The target was the transcriptional regulator MraZ from Alphaproteobacteria.

Target sequence: MFLSTFMMKMDKKGRISVPAPWRAHLSEEGFDGFIAFPSISHDAIDARGAKAFNALMDKLQADTQAKAGTFEAELFADGDNPAAYLSSIAVEVAYDGEGRLSLPPPLKSVLGECEQVAFVGRHGFFQIWSDQAWARQSQAERNAFRSRVMAHRGGSA

Starting minibinder sequence: SERREFLDRAEEVAERYLEENGASEEDLEEFRRIMERFRRKGFPRGFVIASLFLFAFEVFNGR

Structure prediction before any mutation:
Amino acid sequence: MFLSTFMMKMDKKGRISVPAPWRAHLSEEGFDGFIAFPSISHDAIDARGAKAFNALMDKLQADTQAKAGTFEAELFADGDNPAAYLSSIAVEVAYDGEGRLSLPPPLKSVLGECEQVAFVGRHGFFQIWSDQAWARQSQAERNAFRSRVMAHRGGSA
Amino acid sequence: SERREFLDRAEEVAERYLEENGASEEDLEEFRRIMERFRRKGFPRGFVIASLFLFAFEVFNGR
Repeated sequence: MFLSTFMMKMDKKGRISVPAPWRAHLSEEGFDGFIAFPSISHDAIDARGAKAFNALMDKLQADTQAKAGTFEAELFADGDNPAAYLSSIAVEVAYDGEGRLSLPPPLKSVLGECEQVAFVGRHGFFQIWSDQAWARQSQAERNAFRSRVMAHRGGSA
Repeated sequence: SERREFLDRAEEVAERYLEENGASEEDLEEFRRIMERFRRKGFPRGFVIASLFLFAFEVFNGR
């Protein structure tokens, strides 16, 4: 599982380090690395271990088959498989014995130019953000949480 | 445009599915933010479709 937020500086070669606490878990899932694709909601990268990625694809494929002739038929011209498509754009990223990696261009372009990134734990997966994007998002998340707490306590108005 | 028409149709279909299956107002608000992001960013049609399936799956099968 992936907990906490780690700020990691990019080295002179443009490499970043995977948080040390996460490496044993990633290795146990299949290899010294992770599988990543762009976040659907944010200018961030979603990443997870190989076992977790395969499990997500299996579940998505099963769900697609269960919904055949409804959701898919109205959106897909030729019955495309969402799990197959997501697998085709996912990128395998490996880190070395020191935990360092370089983001391939498709993933690096999601972050833009930055000197520091945030590795943000999301329990079953993690995300990679530029430091600037994470500063804005973390503030927005704190504000949204406060608003929901306020609405819950005062929502009878 | 052909891209705008695709996104409008995808939003219509996906929103109907979410509403018919009992998605919360919070989930629907998140869905609308995702669609606005797709309109601002030049994501491929396939990524948009796969993302909508993934979102719907997560709403109804746990997060």

Every structure and outcome here came from computer prediction, and none was confirmed by experiment.

We began with the starting design as the template, the running best against which a trial was compared. The first swap was Ser51→Ile, in the binder's third helix, where the serine rested against the target's Ile40. It was predicted to weaken binding. The model could no longer place the binder with confidence, perhaps because a branched side chain was too bulky for that spot.

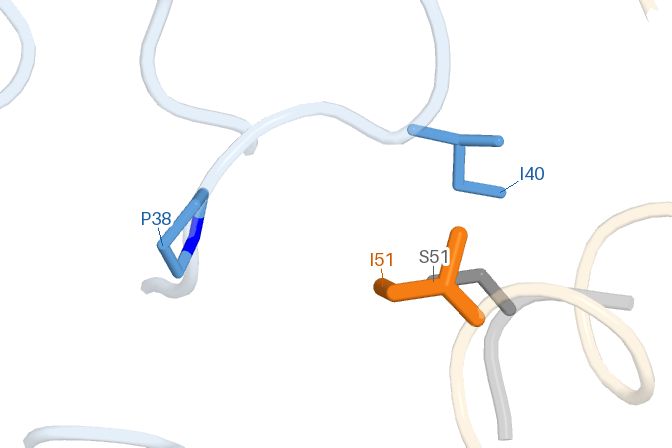
Ser51→Ile near the target's Pro38 and Ile40, with the old side chain gray, the new one orange and target residues blue. These views use one predicted model apiece and draw its polar contacts as dashes; a bond that most other predictions lack is treated as absent in the text.

Further along that helix came Phe57→Ser, replacing a ring that lay against the target's Lys59 and Asp63. What this did to predicted binding was leave it about as it was. The serine hydrogen-bonded to both residues, which may have offset the missing ring, while the binder's Tyr17 lost its hydrogen bond to the target's Lys67. The template stayed unchanged.

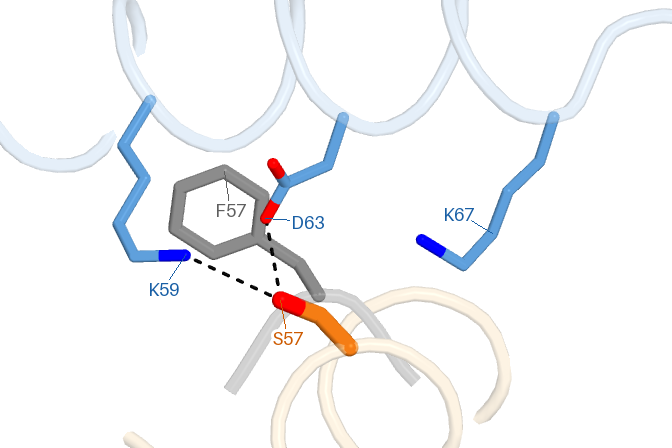
Phe57→Ser with the target's Lys59, Asp63 and Lys67.

Next was Ala10→Ser/Ala50→Pro/Phe57→Gln. Ala10, in the first helix, grazed the target's Leu75, Ala50 sat against its Pro82, and Phe57 met its Lys59 and Asp63. From what the model said, the combination likely diminished binding. No reliable arrangement emerged. Proline tends to disrupt helices and was a natural suspect, but no swap was tested alone.

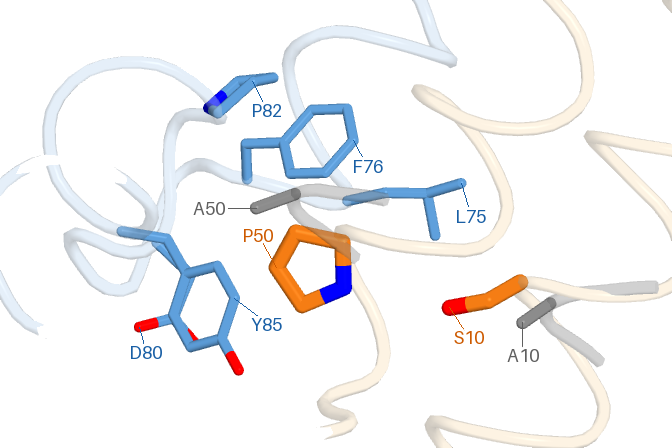
Ala50→Pro and Ala10→Ser with the target's Leu75, Phe76, Asp80, Pro82 and Tyr85.

Phe47→Val/Leu52→Phe/Phe53→Trp reworked the third helix. Phe47 touched the target's Pro38, Ile40 and Ile89, Leu52 brushed its Phe71, and Phe53 nestled among its Phe71, Glu72, Phe76 and Pro82. The set weakened predicted binding. The binder's position became uncertain, possibly because shrinking one side chain and enlarging two others spoiled the fit of the hydrophobic face.

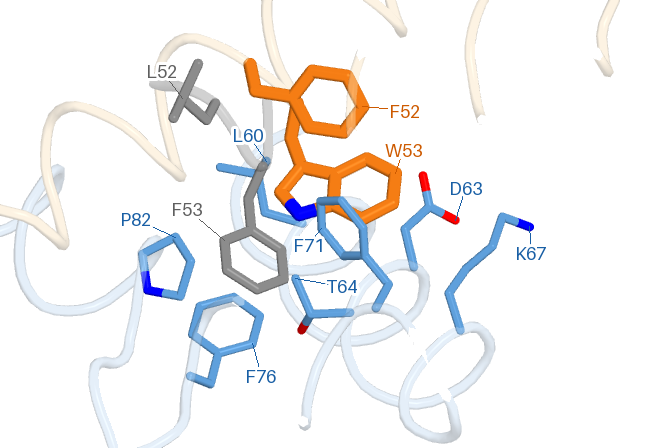
Phe53→Trp and Leu52→Phe amid target residues including Leu60, Phe71, Phe76 and Pro82.

Gly46→Arg added a side chain near the start of the third helix, where the glycine hardly reached the target's Tyr85. What it did to modelled binding was strengthen it. The arginine lay against the target's Asp80 and Tyr85, and the binder's Leu54 gained contact with the target's Phe37. A long, positive side chain plausibly suited an aromatic ring beside an acid, and arginine also favors helices more than glycine does. This became the template.

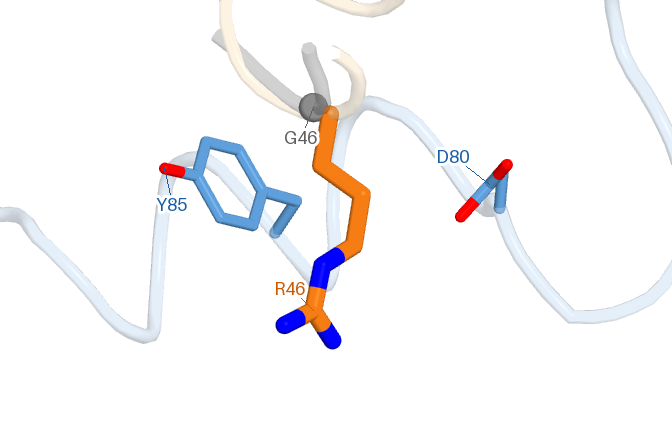
Gly46→Arg with the target's Asp80 and Tyr85.

Then came Val13→Asn/Ala50→Glu/Phe55→Leu. Val13, in the first helix, touched the target's Glu72 and Leu75, Ala50 its Pro82 and Leu86, and Phe55 its Ile40. By the model's account, these swaps likely diminished binding a great deal. No dependable complex was found. Putting polar groups against nonpolar surface, especially a charge at position 50, may have been costly, though the effects could not be separated.

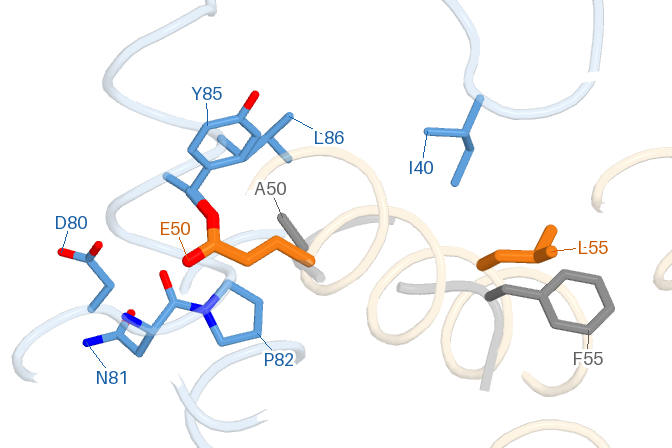
Ala50→Glu and Phe55→Leu amid target residues including Ile40, Asp80, Pro82 and Leu86.

Phe38→Met/Phe53→His/Phe57→Ala replaced three phenylalanines. Phe38, in the second helix, skimmed the target's Ile40, Phe53 met its Thr64, Lys67, Phe71, Phe76 and Pro82, and Phe57 its Lys59 and Asp63. The trial had essentially no effect on predicted binding. Met38 settled against the target's Ile40, His53 kept much of the old pocket but lost Lys67 and Phe71, and Ala57 still touched Asp63. Gains and losses may have cancelled, and we kept the template.

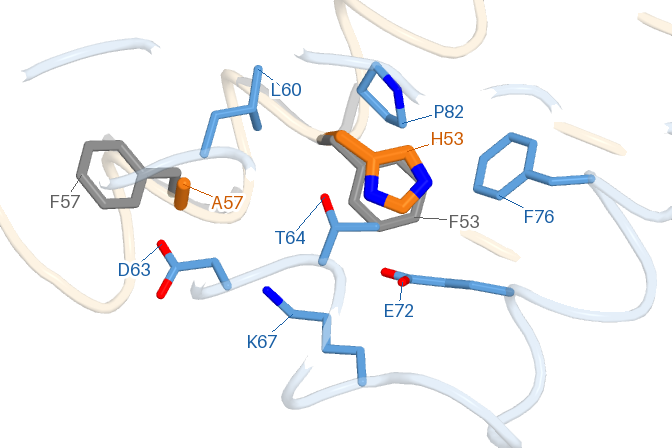
Phe53→His and Phe57→Ala amid target residues including Asp63, Thr64, Glu72, Phe76 and Pro82.

Arg37→Phe changed a second-helix residue facing a target loop, where the arginine hydrogen-bonded to the backbone of Ser39, Ile40 and His42 and formed a salt bridge with Asp43. What the swap did to predicted binding was strengthen it. The ring gave up those bonds and lay along the loop from Ile40 to Asp43. Polar bonds have to compete with water, so covering the loop with a flat, nonpolar group may have been worth more. The template now carried Phe37 as well as Arg46.

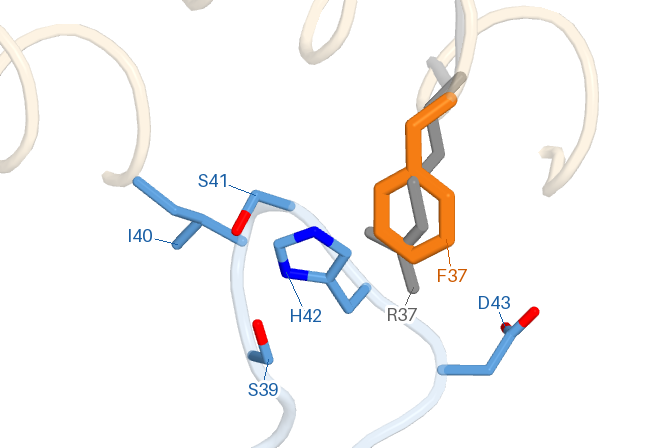
Arg37→Phe with the target's Ser39, Ile40, Ser41, His42 and Asp43.

With Phe57→His we returned to the ring beside the target's Lys59 and Asp63. The model suggested that it likely diminished binding sharply. The histidine stayed against Lys59 and hydrogen-bonded to Asp63. Serine had made a similar bond with no net penalty, so the contacts did not explain the drop.

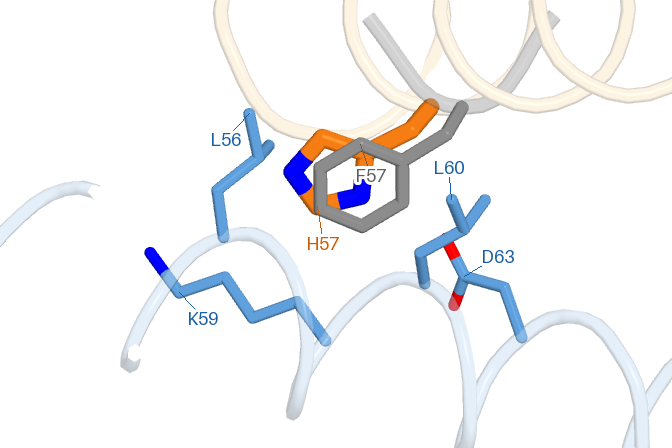
Phe57→His with the target's Leu56, Lys59, Leu60 and Asp63.

Arg46→Gly removed the side chain lying against the target's Asp80 and Tyr85. It greatly weakened predicted binding. The glycine made only glancing contact with Tyr85. With the swap now tested in both directions, there was good reason to think that the arginine mattered.

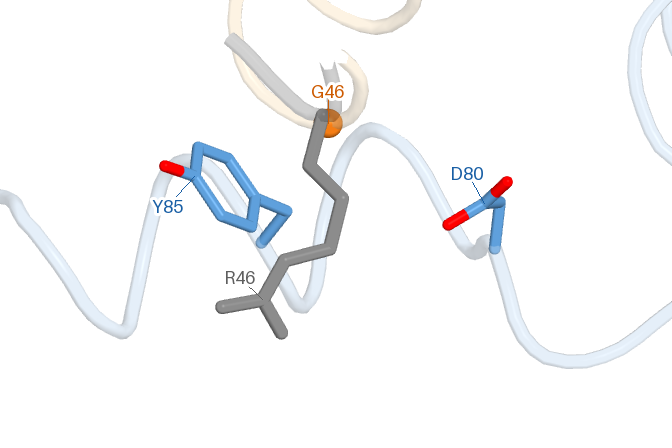
Arg46→Gly with the target's Asp80 and Tyr85.

Next door, Phe47→Tyr added a hydroxyl to a ring seated on the target's Ile40, Tyr85 and Ile89. What that did to computed binding was weaken it severely. The tyrosine hydrogen-bonded to the backbone of the target's Pro38 and kept Tyr85 and Ile89, but lost Ile40. Accommodating the hydroxyl probably shifted the ring in a snug hydrophobic site, at a cost the new bond did not repay.

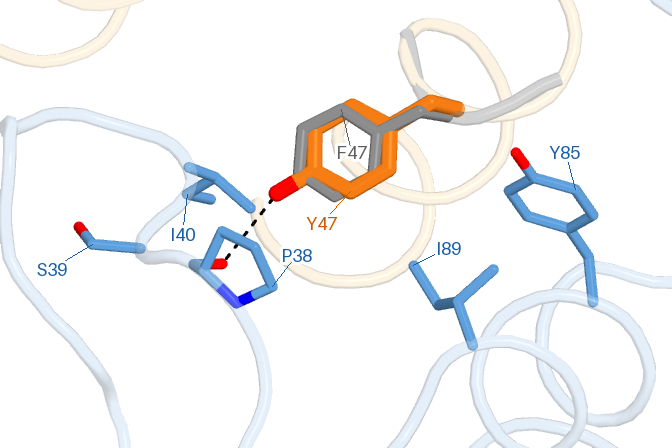
Phe47→Tyr with the target's Pro38, Ser39, Ile40, Tyr85 and Ile89.

Ser51→Ala took the hydroxyl off the serine facing the target's Ile40. From what the model said, it likely enhanced binding. The alanine kept that contact, and the binder's first helix regained contacts with the target, Val13 and Arg16 with Glu74 and Ala14 with Phe71. Taken with the isoleucine trial, this suggested a tight space best filled by something small and nonpolar. Ala51 joined the template.

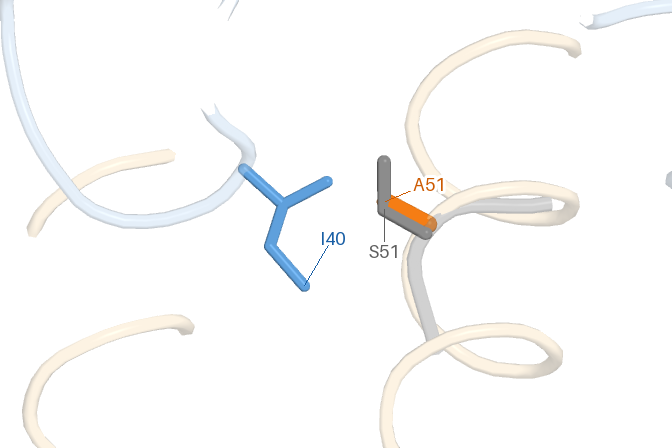
Ser51→Ala with the target's Ile40.

Phe57→His was tried on this new template, where the phenylalanine still touched the target's Lys59 and Asp63. It weakened predicted binding, though less than before. The histidine again hydrogen-bonded to Asp63, and the binder's Arg46 lost a salt bridge to the target's Asp80. That loss may have contributed, but why histidine suited this position poorly remained unclear.

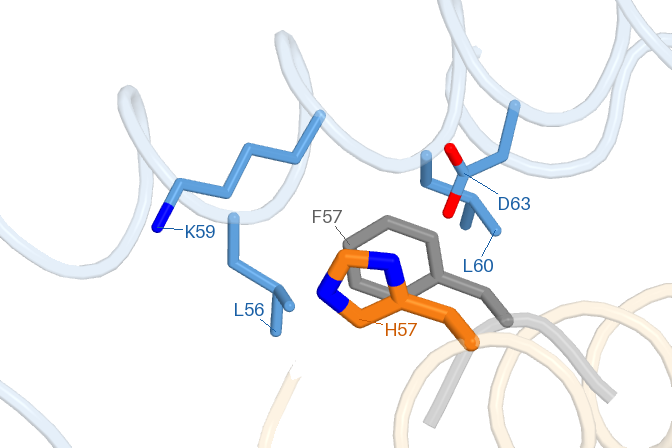
Phe57→His on the Ala51 template, with the target's Leu56, Lys59, Leu60 and Asp63.

Back in the first helix, Ala10→Tyr enlarged a residue that scarcely touched the target's Leu75. What it did to predicted binding was weaken it substantially. The tyrosine did reach Leu75, but the binder's Arg16 lost its salt bridge to the target's Glu74. The large ring may have nudged the helix out of position.

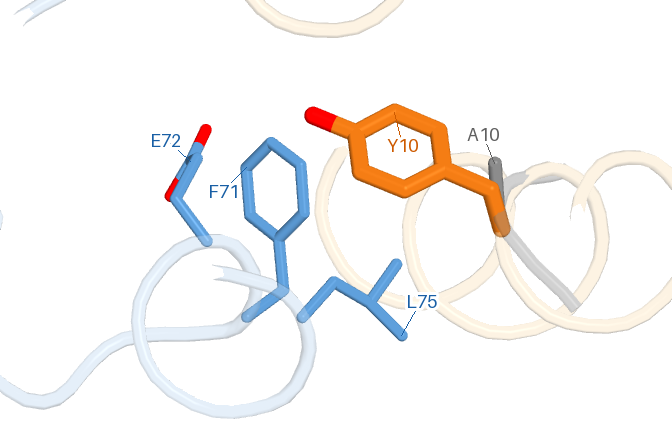
Ala10→Tyr with the target's Phe71, Glu72 and Leu75.

Ile34→Tyr/Phe53→Val/Leu54→Ile spanned the second and third helices. Ile34 touched the target's Ser41, Phe53 its Thr64, Phe71, Glu72, Phe76 and Pro82, and Leu54 its Phe37 and Leu56. According to the model, the combination likely diminished binding by a wide margin. The binder had no well-defined placement. Valine may have underfilled the pocket, and adjacent beta-branched residues may have strained the helix, but no single swap could be blamed.

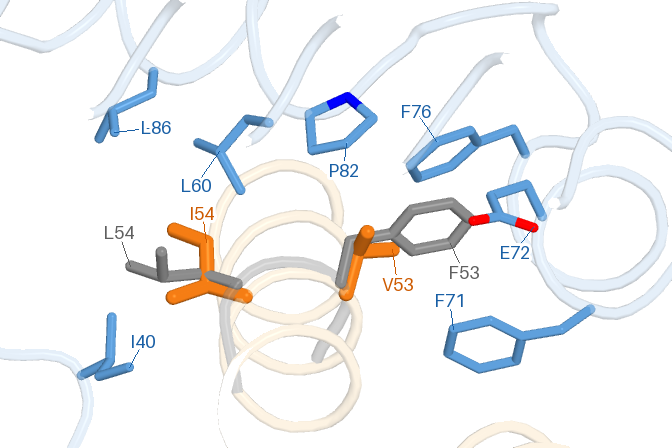
Phe53→Val and Leu54→Ile amid target residues including Leu60, Phe71, Phe76, Pro82 and Leu86.

In Phe38→Leu/Phe53→Tyr/Phe55→Tyr, Phe53 started in that same pocket, while Phe38 and Phe55 only brushed the target's Ile40. Together the swaps improved predicted binding. Tyr53 kept the target's Thr64, Phe71 and Pro82 and hydrogen-bonded to the backbone of its Glu72, and the binder's Phe57 gained the target's Leu56. Leu38 and Tyr55 remained peripheral. A ring that kept much of its packing while satisfying its hydroxyl was an appealing explanation, though Tyr53 was never tested alone. All three swaps entered the template.

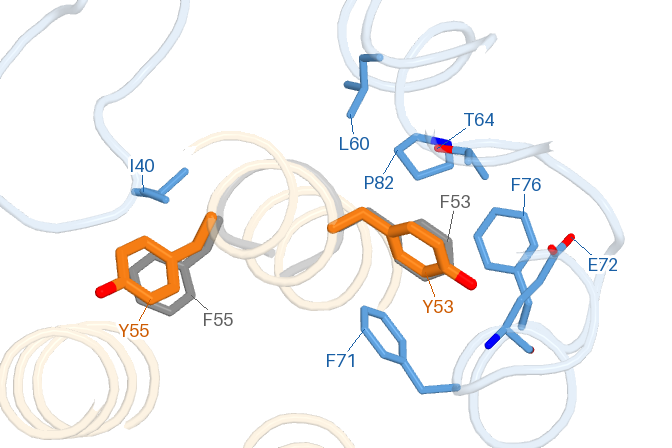
Phe53→Tyr and Phe55→Tyr amid target residues including Ile40, Thr64, Phe71, Glu72 and Pro82.

Ala56→Arg lengthened a third-helix residue resting on the target's Phe71. What this did to modelled binding was weaken it. The arginine kept Phe71 and formed salt bridges with the target's Asp63 and Glu72. However, the binder's Tyr17, Tyr53 and Phe57 lost contact with the target's Lys67, Phe71 and Leu56, respectively. Making room for it apparently disturbed packing worth more than the salt bridges.

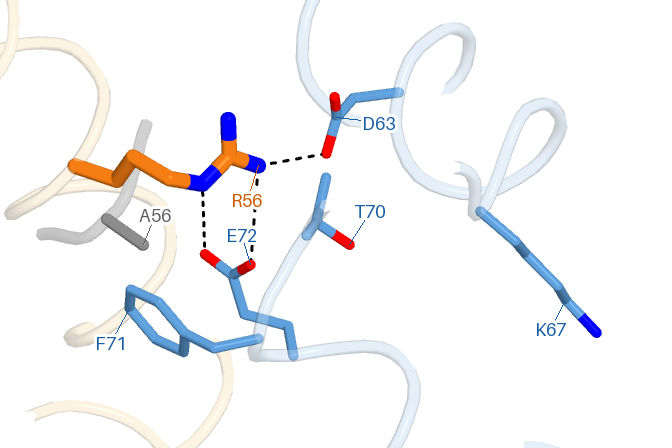
Ala56→Arg with the target's Asp63, Lys67, Thr70, Phe71 and Glu72.

Phe43→Asp changed the loop before the binder's third helix, where the ring lightly touched the target's Pro38 and Ser39. The prediction was that it likely diminished binding heavily. The aspartate made no lasting contact with the target. So little lost contact hardly explained the result, and the phenylalanine may instead have been supporting the binder's own fold.

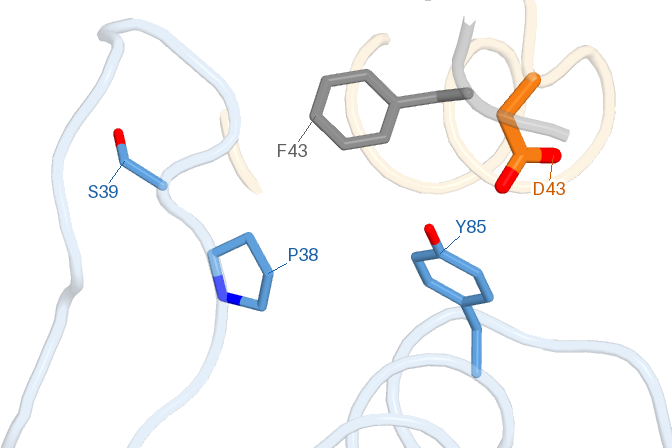
Phe43→Asp with the target's Pro38, Ser39 and Tyr85.

The best design overall therefore carried Arg37→Phe/Phe38→Leu/Gly46→Arg/Ser51→Ala/Phe53→Tyr/Phe55→Tyr. It was predicted to bind far better than the starting design, with a confidently modelled interface.

Final sequence: SERREFLDRAEEVAERYLEENGASEEDLEEFRRIMEFLRRKGFPRRFVIAALYLYAFEVFNGR

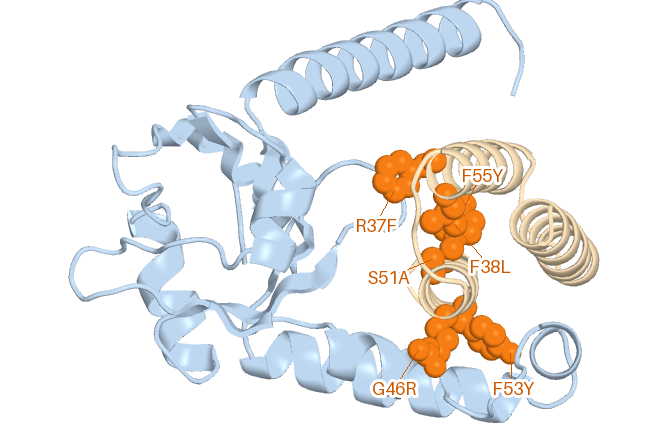
The final complex, with the target pale blue, the binder pale orange and the side chains that differ from the start shown as orange spheres.

So what did this target want? The predictions favored a largely hydrophobic third helix on the binder. Phe47 sat on the target's Pro38, Ile40, Tyr85 and Ile89, and Tyr53 on its Thr64, Phe71 and Pro82, with Ile49 and Leu54 adding nonpolar contact. Small side chains fitted between them, with alanine at 50, 51 and 56. Around that core, the predictions favored Arg46 by the target's Asp80 and Tyr85, and Phe37 along its Ile40 to Asp43 loop. The binder's Val13 and Tyr17 covered the target's Phe71, while its Arg9 and Lys41 paired with the target's Glu74 and Asp43. Position 57 kept phenylalanine but tolerated serine.

The predictions argued against bulk at binder positions 10, 51 and 56, and against aspartate at 43, glycine at 46, tyrosine at 47 and histidine at 57. Proline or glutamate at 50 and valine at 47 or 53 also looked risky, though they were seen only in combinations. Above all, the predictions favored a close fit, and an added hydrogen bond or salt bridge did not pay when it came at the expense of packing.